User: The target is a DnaJ domain protein from Leptospira: MFGTFRKKPKKKKSVSVFLEMDPETQRHLDVLGFDAPCTLEELKKRFKELIKKYHPDVNKDGLEMTQKIIASYNYLILRMS

The starting antibody Fv is: VH: EVQLVESGGGLVQPGGSLRLSCAASGFTFEFYYIHWVRQAPGKGLEWVASITTILEIPYYADSVKGRFTISADTSKNTAYLQMNSLRAEDTAVYYCARTSLFYNSDNERALDYWGQGTLVTVSS VL: DIQMTQSPSSLSASVGDRVTITCRASQDDSSTFAWYQQKPGKAPKLLIYSATRLQSGVPSRFSGSRSGTDFTLTISSLQPEDFATYYCQQASRKDRTYTFGQGTKVEIK

Modelled complex:
């Protein structure tokens, strides 16, 4: 939607580097509902929100989505350190 | 390496209380259930309680409901079992173990790592 | 609630024997199933998960099978280190409970 013009975060912490993202990184951001670069704090907050929504312990139809959420979180966290 | 280390066992009188700890390392704590499983001397394994760490949703065996409370602190990678109103039949080695929070038909859950256990003795 | 009936409670066998241990669940309600080995003074060790899948690091002489609500652990050729107590376990997705069988002690003949 509008993520294509997002600026790099100012140098401070867990900086997202997505201005020239490869397609795989963009796919994982899409799974977590980000349309622009995110901070590490935003990533962790979104992950918790999604797990609370989809985890099979709270959502009987959520297994596949939960697996995608976890895979995408793991992919992104490794690249934001 | 995956590690689970129980602590806090000991001798306590009936009616007393004790808190067990399960310190985890070598894996992403938030991605697992933590379980407590006990084994009375000479007896088999009995599941006691589980917690979904990131969700903080607890589950209990009927034998301990209302007396035991499981909790988790993700900032410390540690689960706890608060045991109140202890009885002689609660005497056991208490193990903690983990199970992945996600699964499908090919990778359904089991207690894949166990700690060494901590002994709780409830005796007059 | 799901009841687990494990049999036999004990057995005697020789090195090289084929050993079979059985668990029966009282009902099939989308639960998962596992087998554990425990040696005296030690924590249980996972052998088989999802009824048939071998845990990493477990020798291939261990196998699991399922027929309806009957679950079987097989040791194809018993080794000296396999003398232990074996437990089956069911985990219910419906109520998030875990139930162990009472155990099978495998002893040297």
């Amino acid at each position: 939607m509008f993520g294509t013009f997002r600026k790099k975060p100012k140098k401070k912490k867990s900086v997202s580097v997505f201005l020239e993202m490869d397609p795989e990184t963009q796919r994982h951001l899409d799974v977590l509902g980000f349309d622009a670069p995110c901070t590490l704090e935003e990533l962790k907050k979104r992950f918790k929100e999604l797990i609370k929504k989809y985890h099979p312990d709270v959502n009987k139809d959520g297994l596949e989505m939960t697996q995608k959420i976890i895979a995408s979180y793991n992919y992104l966290i490794l690249r934001m350190s | 390496e995956v590690q689970l280390v129980e602590s806090g066992g000991g001798l306590v009188q009936p009616g007393g209380s004790l808190r067990l700890s399960c310190a985890a390392s070598g894996f992403t704590f938030e991605f697992y259930y933590i379980h407590w499983v006990r084994q009375a001397p000479g007896k088999g394994l009995e599941w006691v309680a589980s917690i979904t760490t990131i969700l903080e949703i607890p589950y209990y065996a009927d034998s301990v409901k209302g007396r035991f409370t499981i909790s988790a602190d993700t900032s410390k990678n540690t689960a706890y079992l608060q045991m109140n109103s202890l009885r002689a039949e609660d005497t056991a080695v208490y193990y903690c173990a983990r199970t992945s929070l996600f699964y499908n038909s090919d990778n359904e859950r089991a207690l894949d790592y166990w700690g060494q256990g901590t002994l709780v003795t409830v005796s007059s | 609630d799901i009841q687990m009936t494990q049999s036999p409670s004990s057995l005697s066998a020789s090195v090289g024997d084929r050993v079979t241990i059985t668990c029966r669940a009282s009902q099939d309600d989308s639960s998962t199933f596992a087998w554990y080995q425990q040696k005296p003074g030690k924590a249980p060790k996972l052998l088989i998960y999802s009824a048939t899948r071998l845990q990493s690091g477990v020798p291939s002489r261990f196998s699991g099978s399922r027929s309806g609500t009957d679950f079987t652990l097989t040791i194809s050729s018993l080794q000296p280190e396999d003398f232990a107590t074996y437990y089956c376990q069911q985990a219910s997705r419906k109520d998030r409970t875990y139930t162990f069988g009472q155990g099978t002690k495998v002893e040297i003949k």

What does the site look like?

Expert: Target helices supply the hydrophobic Phe47, Ile51, Leu63 and Ile70, along with lysines 44, 48 and 52. A loop runs from His55 to Val58 and carries the acidic Asp57, which initially hydrogen-bonds with heavy Tyr33 and Tyr59 and forms a salt bridge with light Arg96.

Every structure and outcome here comes from computation, with no affinity measured. Numbering is sequential along each chain, and each design is built on and compared with the best design so far.

User: What does heavy Ile57Leu do in CDR-H2?

Expert: It ranks about the same and is not kept. Isoleucine grazes target Val58, while leucine rests against target Asp57, apparently an even trade.

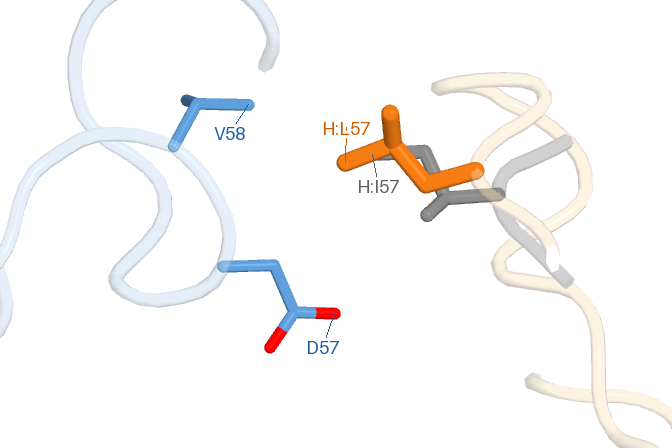
Heavy Ile57Leu beside target Asp57 and Val58, with the old side chain gray, the new one orange and target residues blue. Dashes in these pictures mark polar contacts in a single prediction; the text counts only contacts that most of the models share.

User: And heavy Tyr33Lys in CDR-H1?

Expert: This is a poorer predicted binder, so tyrosine stays. Tyr33 lies against target Asp57 and hydrogen-bonds to it; with lysine, no reliable pose emerges. Opposite charge alone seems not to replace a hydroxyl positioned by a rigid ring.

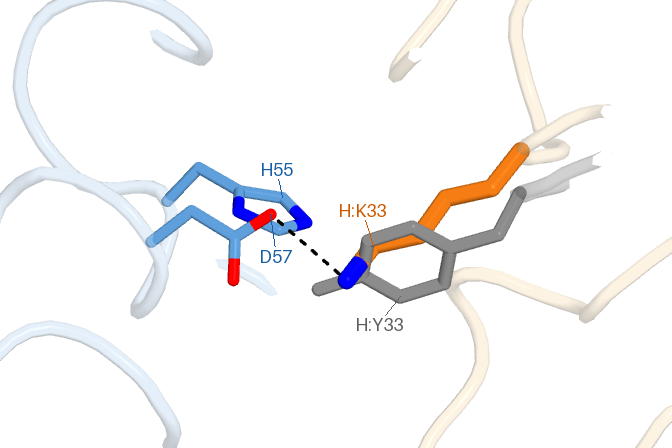
Heavy Tyr33Lys with target His55 and Asp57.

User: What about heavy Ile57Phe, Tyr59Arg, Leu101Met and Phe102Tyr together?

Expert: The design ranks worse and is dropped. The original residues reach target Val58, Asp57, His55 and Ile70, respectively. The variant cannot be placed confidently, and no single swap can be blamed.

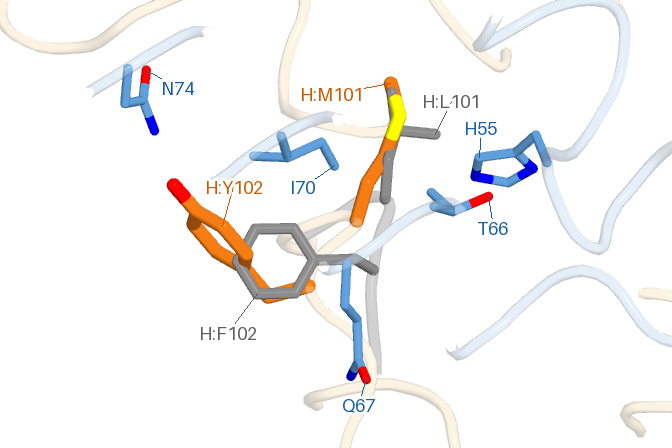
Heavy Phe102Tyr and Leu101Met, laid onto the earlier pose, with target His55, Thr66, Gln67, Ile70 and Asn74.

User: How do heavy Thr28Glu and Ile54Leu fare?

Expert: They are predicted to improve binding, and both carry forward. In CDR-H1, Glu28 forms a salt bridge with target Lys44 where threonine had no stable contact. In CDR-H2, position 54 moves from target Phe47 and Lys48 to Lys48, Ile51 and Lys52. Heavy Glu30 also gains a salt bridge to Lys48. Charge pairing and repacking could each contribute.

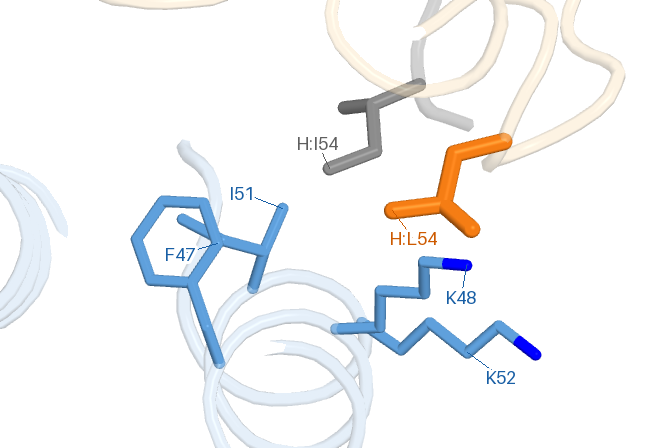
Heavy Ile54Leu with target Phe47, Lys48, Ile51 and Lys52.

User: What happens with heavy Asn104Leu in CDR-H3?

Expert: It ranks better and becomes the best design so far. Asparagine only brushes target Gln67, whereas leucine nestles among His55, Leu63, Thr66 and Ile70. Covering this largely nonpolar patch probably outweighs the loss of heavy Tyr59's hydrogen bond to target Asp57.

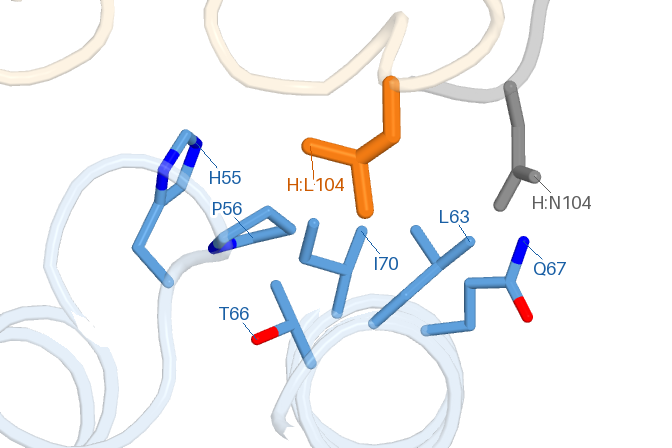
Heavy Asn104Leu, the old binder laid onto the new pose, with target His55, Pro56, Leu63, Thr66, Gln67 and Ile70.

User: And heavy Phe31Leu and Phe102Leu with light Arg53Tyr and Lys94Asp?

Expert: The set is computed to be favorable, and all four are kept. Heavy Leu31 retains target Phe47 but lets go of Lys48, and heavy Leu102 covers Phe47 and Ile70 as phenylalanine did. Neither light position steadily touches the target. New salt bridges join heavy Glu28 to target Lys48 and heavy Arg109 to target Asp57. These may help, but the credit cannot be divided.

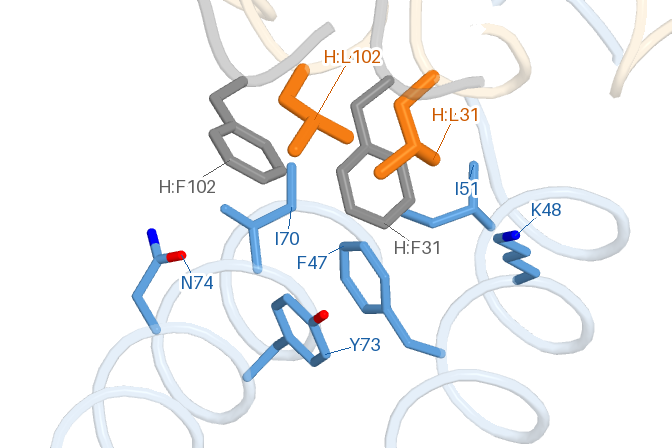
Heavy Phe102Leu and Phe31Leu with target Phe47, Lys48, Ile51, Ile70, Tyr73 and Asn74.

User: What does heavy Arg109His do in CDR-H3?

Expert: Predicted binding is essentially unchanged, and arginine stays. Histidine gives up the salt bridge to target Asp57, which seems dispensable, perhaps because that aspartate has other partners.

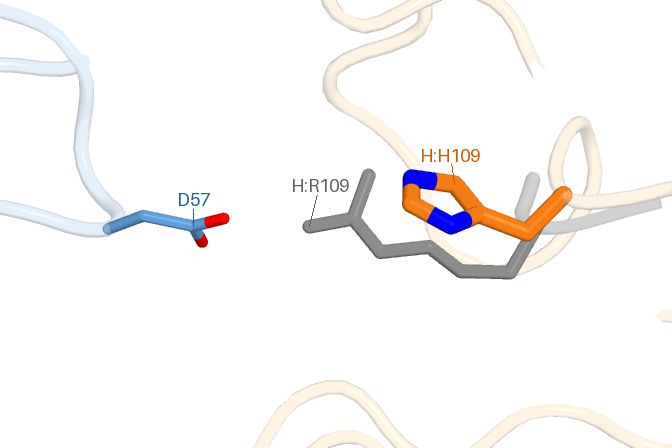
Heavy Arg109His with target Asp57.

User: And heavy Leu102Val?

Expert: It ranks far worse, so leucine remains. The shorter valine keeps target Phe47 but misses Ile70. Hydrogen bonds from heavy Tyr33 to target Asp57 and from heavy Leu101's backbone to target His55 also vanish, despite some gains elsewhere. Spanning both hydrophobic residues may be what seats CDR-H3.

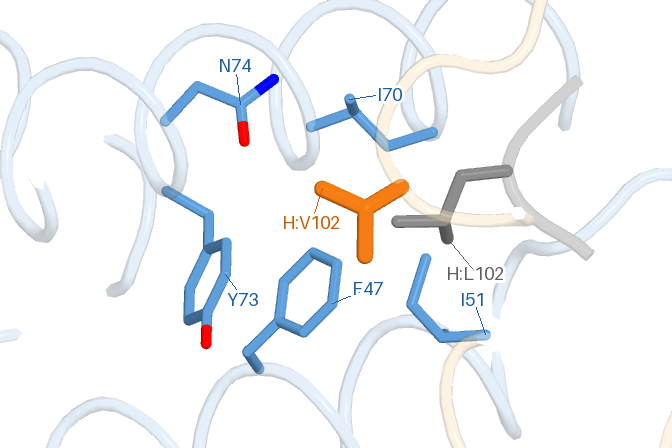
Heavy Leu102Val with target Phe47, Ile51, Ile70, Tyr73 and Asn74.

User: How about heavy Thr52Ser and Ile57Leu with light Phe33Tyr?

Expert: This is a better predicted binder, and all three carry forward. Heavy Leu57 lies against both target Asp57 and Val58, where isoleucine met only Val58. The other two positions make no lasting contact. Ile57Leu alone was neutral earlier, so the gain may depend on its companions or the changed background.

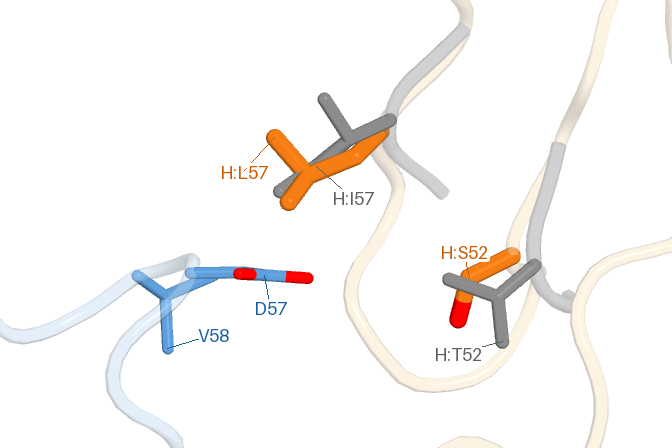
Heavy Ile57Leu and Thr52Ser with target Asp57 and Val58.

User: What about heavy Glu56Asp in CDR-H2?

Expert: The ranking hardly moves, and glutamate stays. The shorter aspartate loses the salt bridge to target Lys52, suggesting that this pair adds little.

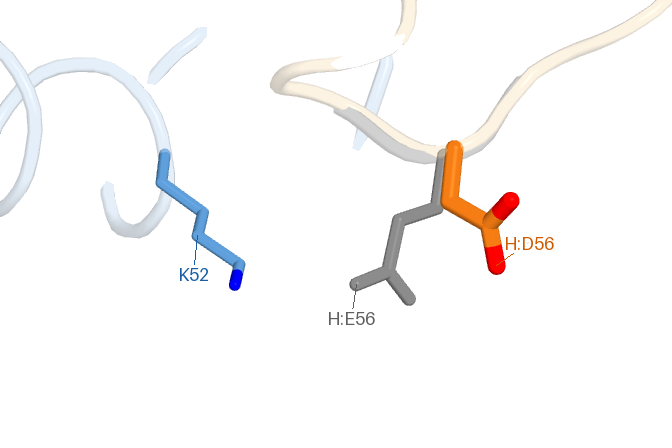
Heavy Glu56Asp with target Lys52.

User: And heavy Tyr33Val, Leu55Ser, Leu102Arg and Arg109Lys?

Expert: They are predicted to impair binding severely and are discarded. No dependable pose remains. The swaps remove a hydrogen-bond donor to target Asp57, shrink the leucine covering Ile51, His55 and Val58, put charge at the position facing Phe47 and Ile70, and alter a salt-bridge partner of Asp57. Several could plausibly hurt.

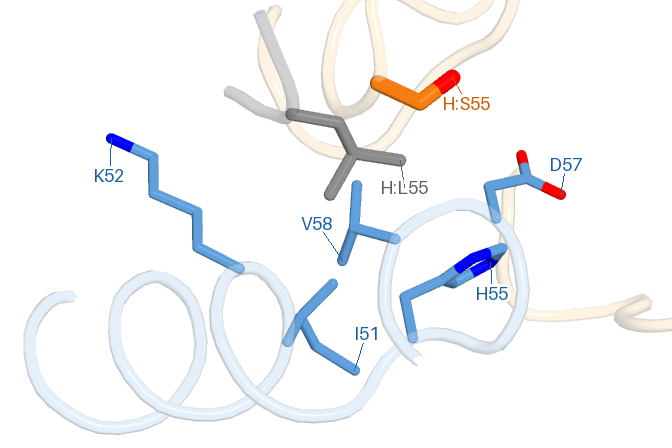
Heavy Leu55Ser with target Ile51, Lys52, His55, Asp57 and Val58.

User: How do heavy Glu30Tyr, Tyr33His, Leu102Trp and Leu104Ile fare?

Expert: The design ranks much worse and is set aside. Heavy Tyr30 trades the salt bridge with target Lys48 for packing on Phe47 and a hydrogen bond to Tyr73. Heavy His33 and Trp102 lose their predecessors' contacts, and Ile104 merely skims target His55 and Thr66. Hydrophobicity probably needs the matching shape, though these effects are entangled.

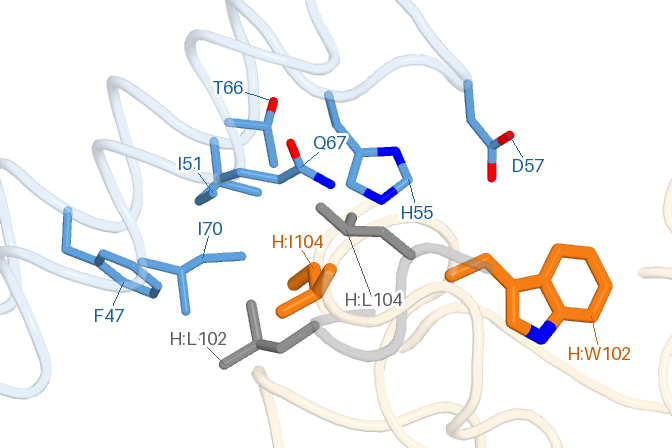
Heavy Leu104Ile and Leu102Trp with target Phe47, Ile51, His55, Asp57, Thr66, Gln67 and Ile70.

User: What does heavy Pro58Ile do in CDR-H2?

Expert: It is computed to be favorable and is kept. Neither residue steadily touches the target, and heavy Glu28 loses its salt bridge to target Lys44, so the contacts do not explain the gain.

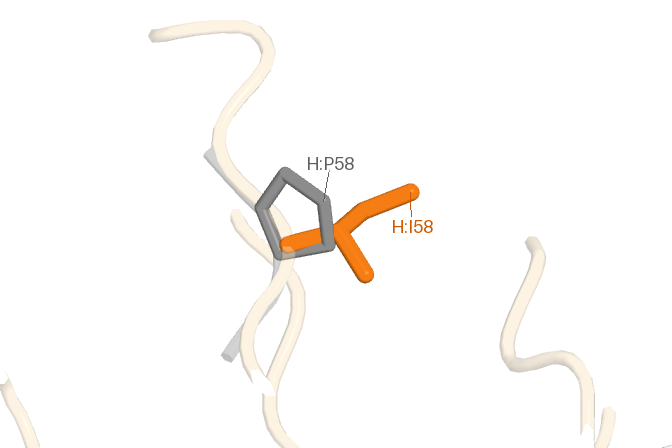
Heavy Pro58Ile, with no target residue close enough to draw.

User: And heavy Glu28Tyr, Leu54Gln and Leu102Gly?

Expert: This is a far poorer predicted binder, and none is kept. No credible pose is found. It removes the charge paired with target Lys48, makes the residue facing Ile51 polar, and deletes the side chain spanning Phe47 and Ile70. That deletion fits the valine result but is not isolated.

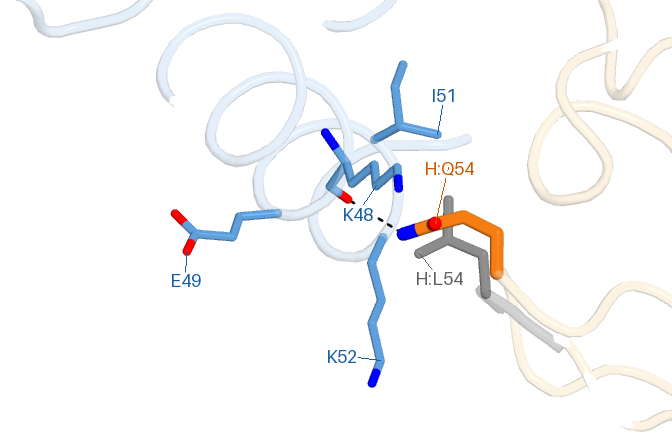
Heavy Leu54Gln with target Lys48, Glu49, Ile51 and Lys52.

User: What about heavy Leu55Ile and Leu57Glu?

Expert: The pair ranks worse, so both leucines stay. Heavy Ile55 still meets target Ile51, His55 and Val58. Heavy Glu57 keeps Val58 but leaves target Asp57, and the pose shifts. Repulsion between the acids is plausible, although isoleucine's branching could also matter.

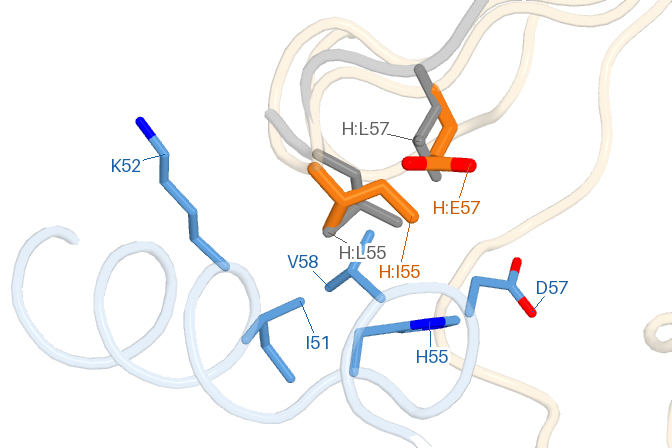
Heavy Leu55Ile and Leu57Glu with target Ile51, Lys52, His55, Asp57 and Val58.

User: Which design is best overall?

Expert: The one that adds heavy Pro58Ile to the earlier retained swaps. It ranks far better than the start, with a confidently predicted interface: VH: EVQLVESGGGLVQPGGSLRLSCAASGFEFELYYIHWVRQAPGKGLEWVASISTLLELIYYADSVKGRFTISADTSKNTAYLQMNSLRAEDTAVYYCARTSLLYLSDNERALDYWGQGTLVTVSS VL: DIQMTQSPSSLSASVGDRVTITCRASQDDSSTYAWYQQKPGKAPKLLIYSATYLQSGVPSRFSGSRSGTDFTLTISSLQPEDFATYYCQQASRDDRTYTFGQGTKVEIK

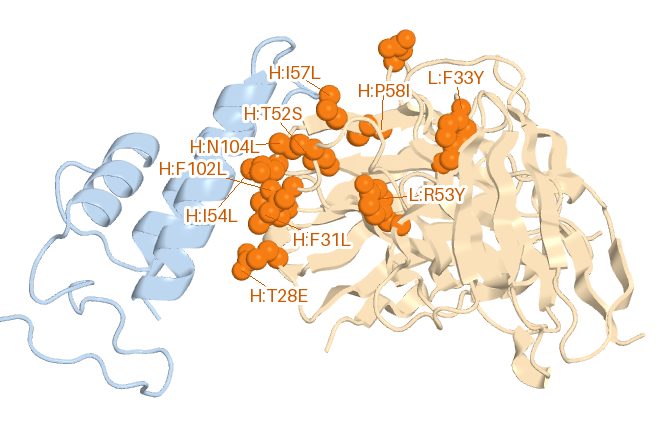
The whole final complex, target pale blue and binder pale orange, with side chains that differ from the start as orange spheres.

User: What does this target want from a binder?

Expert: The predictions favor well-fitted hydrophobic side chains, chiefly on the heavy chain. The clearest cases are heavy Leu102, spanning target Phe47 and Ile70, and heavy Leu104, covering the patch around His55, Leu63 and Ile70. Heavy leucines 31, 54, 55 and 57 extend that packing from target Phe47 to Val58.

Among polar contacts, the favored designs keep heavy Tyr33 and light Arg96 on target Asp57, heavy Leu101's backbone on His55, and heavy Glu28 and Glu30 on Lys48. The salt bridges from heavy Glu56 and Arg109 appear optional.

The predictions argue against shortening heavy Leu102 to valine or replacing heavy Tyr33 with lysine. Less certainly, since those swaps come in groups, they discourage bulky tryptophan or charged arginine at heavy 102, polar residues at heavy 54 and 55, and an acid beside target Asp57.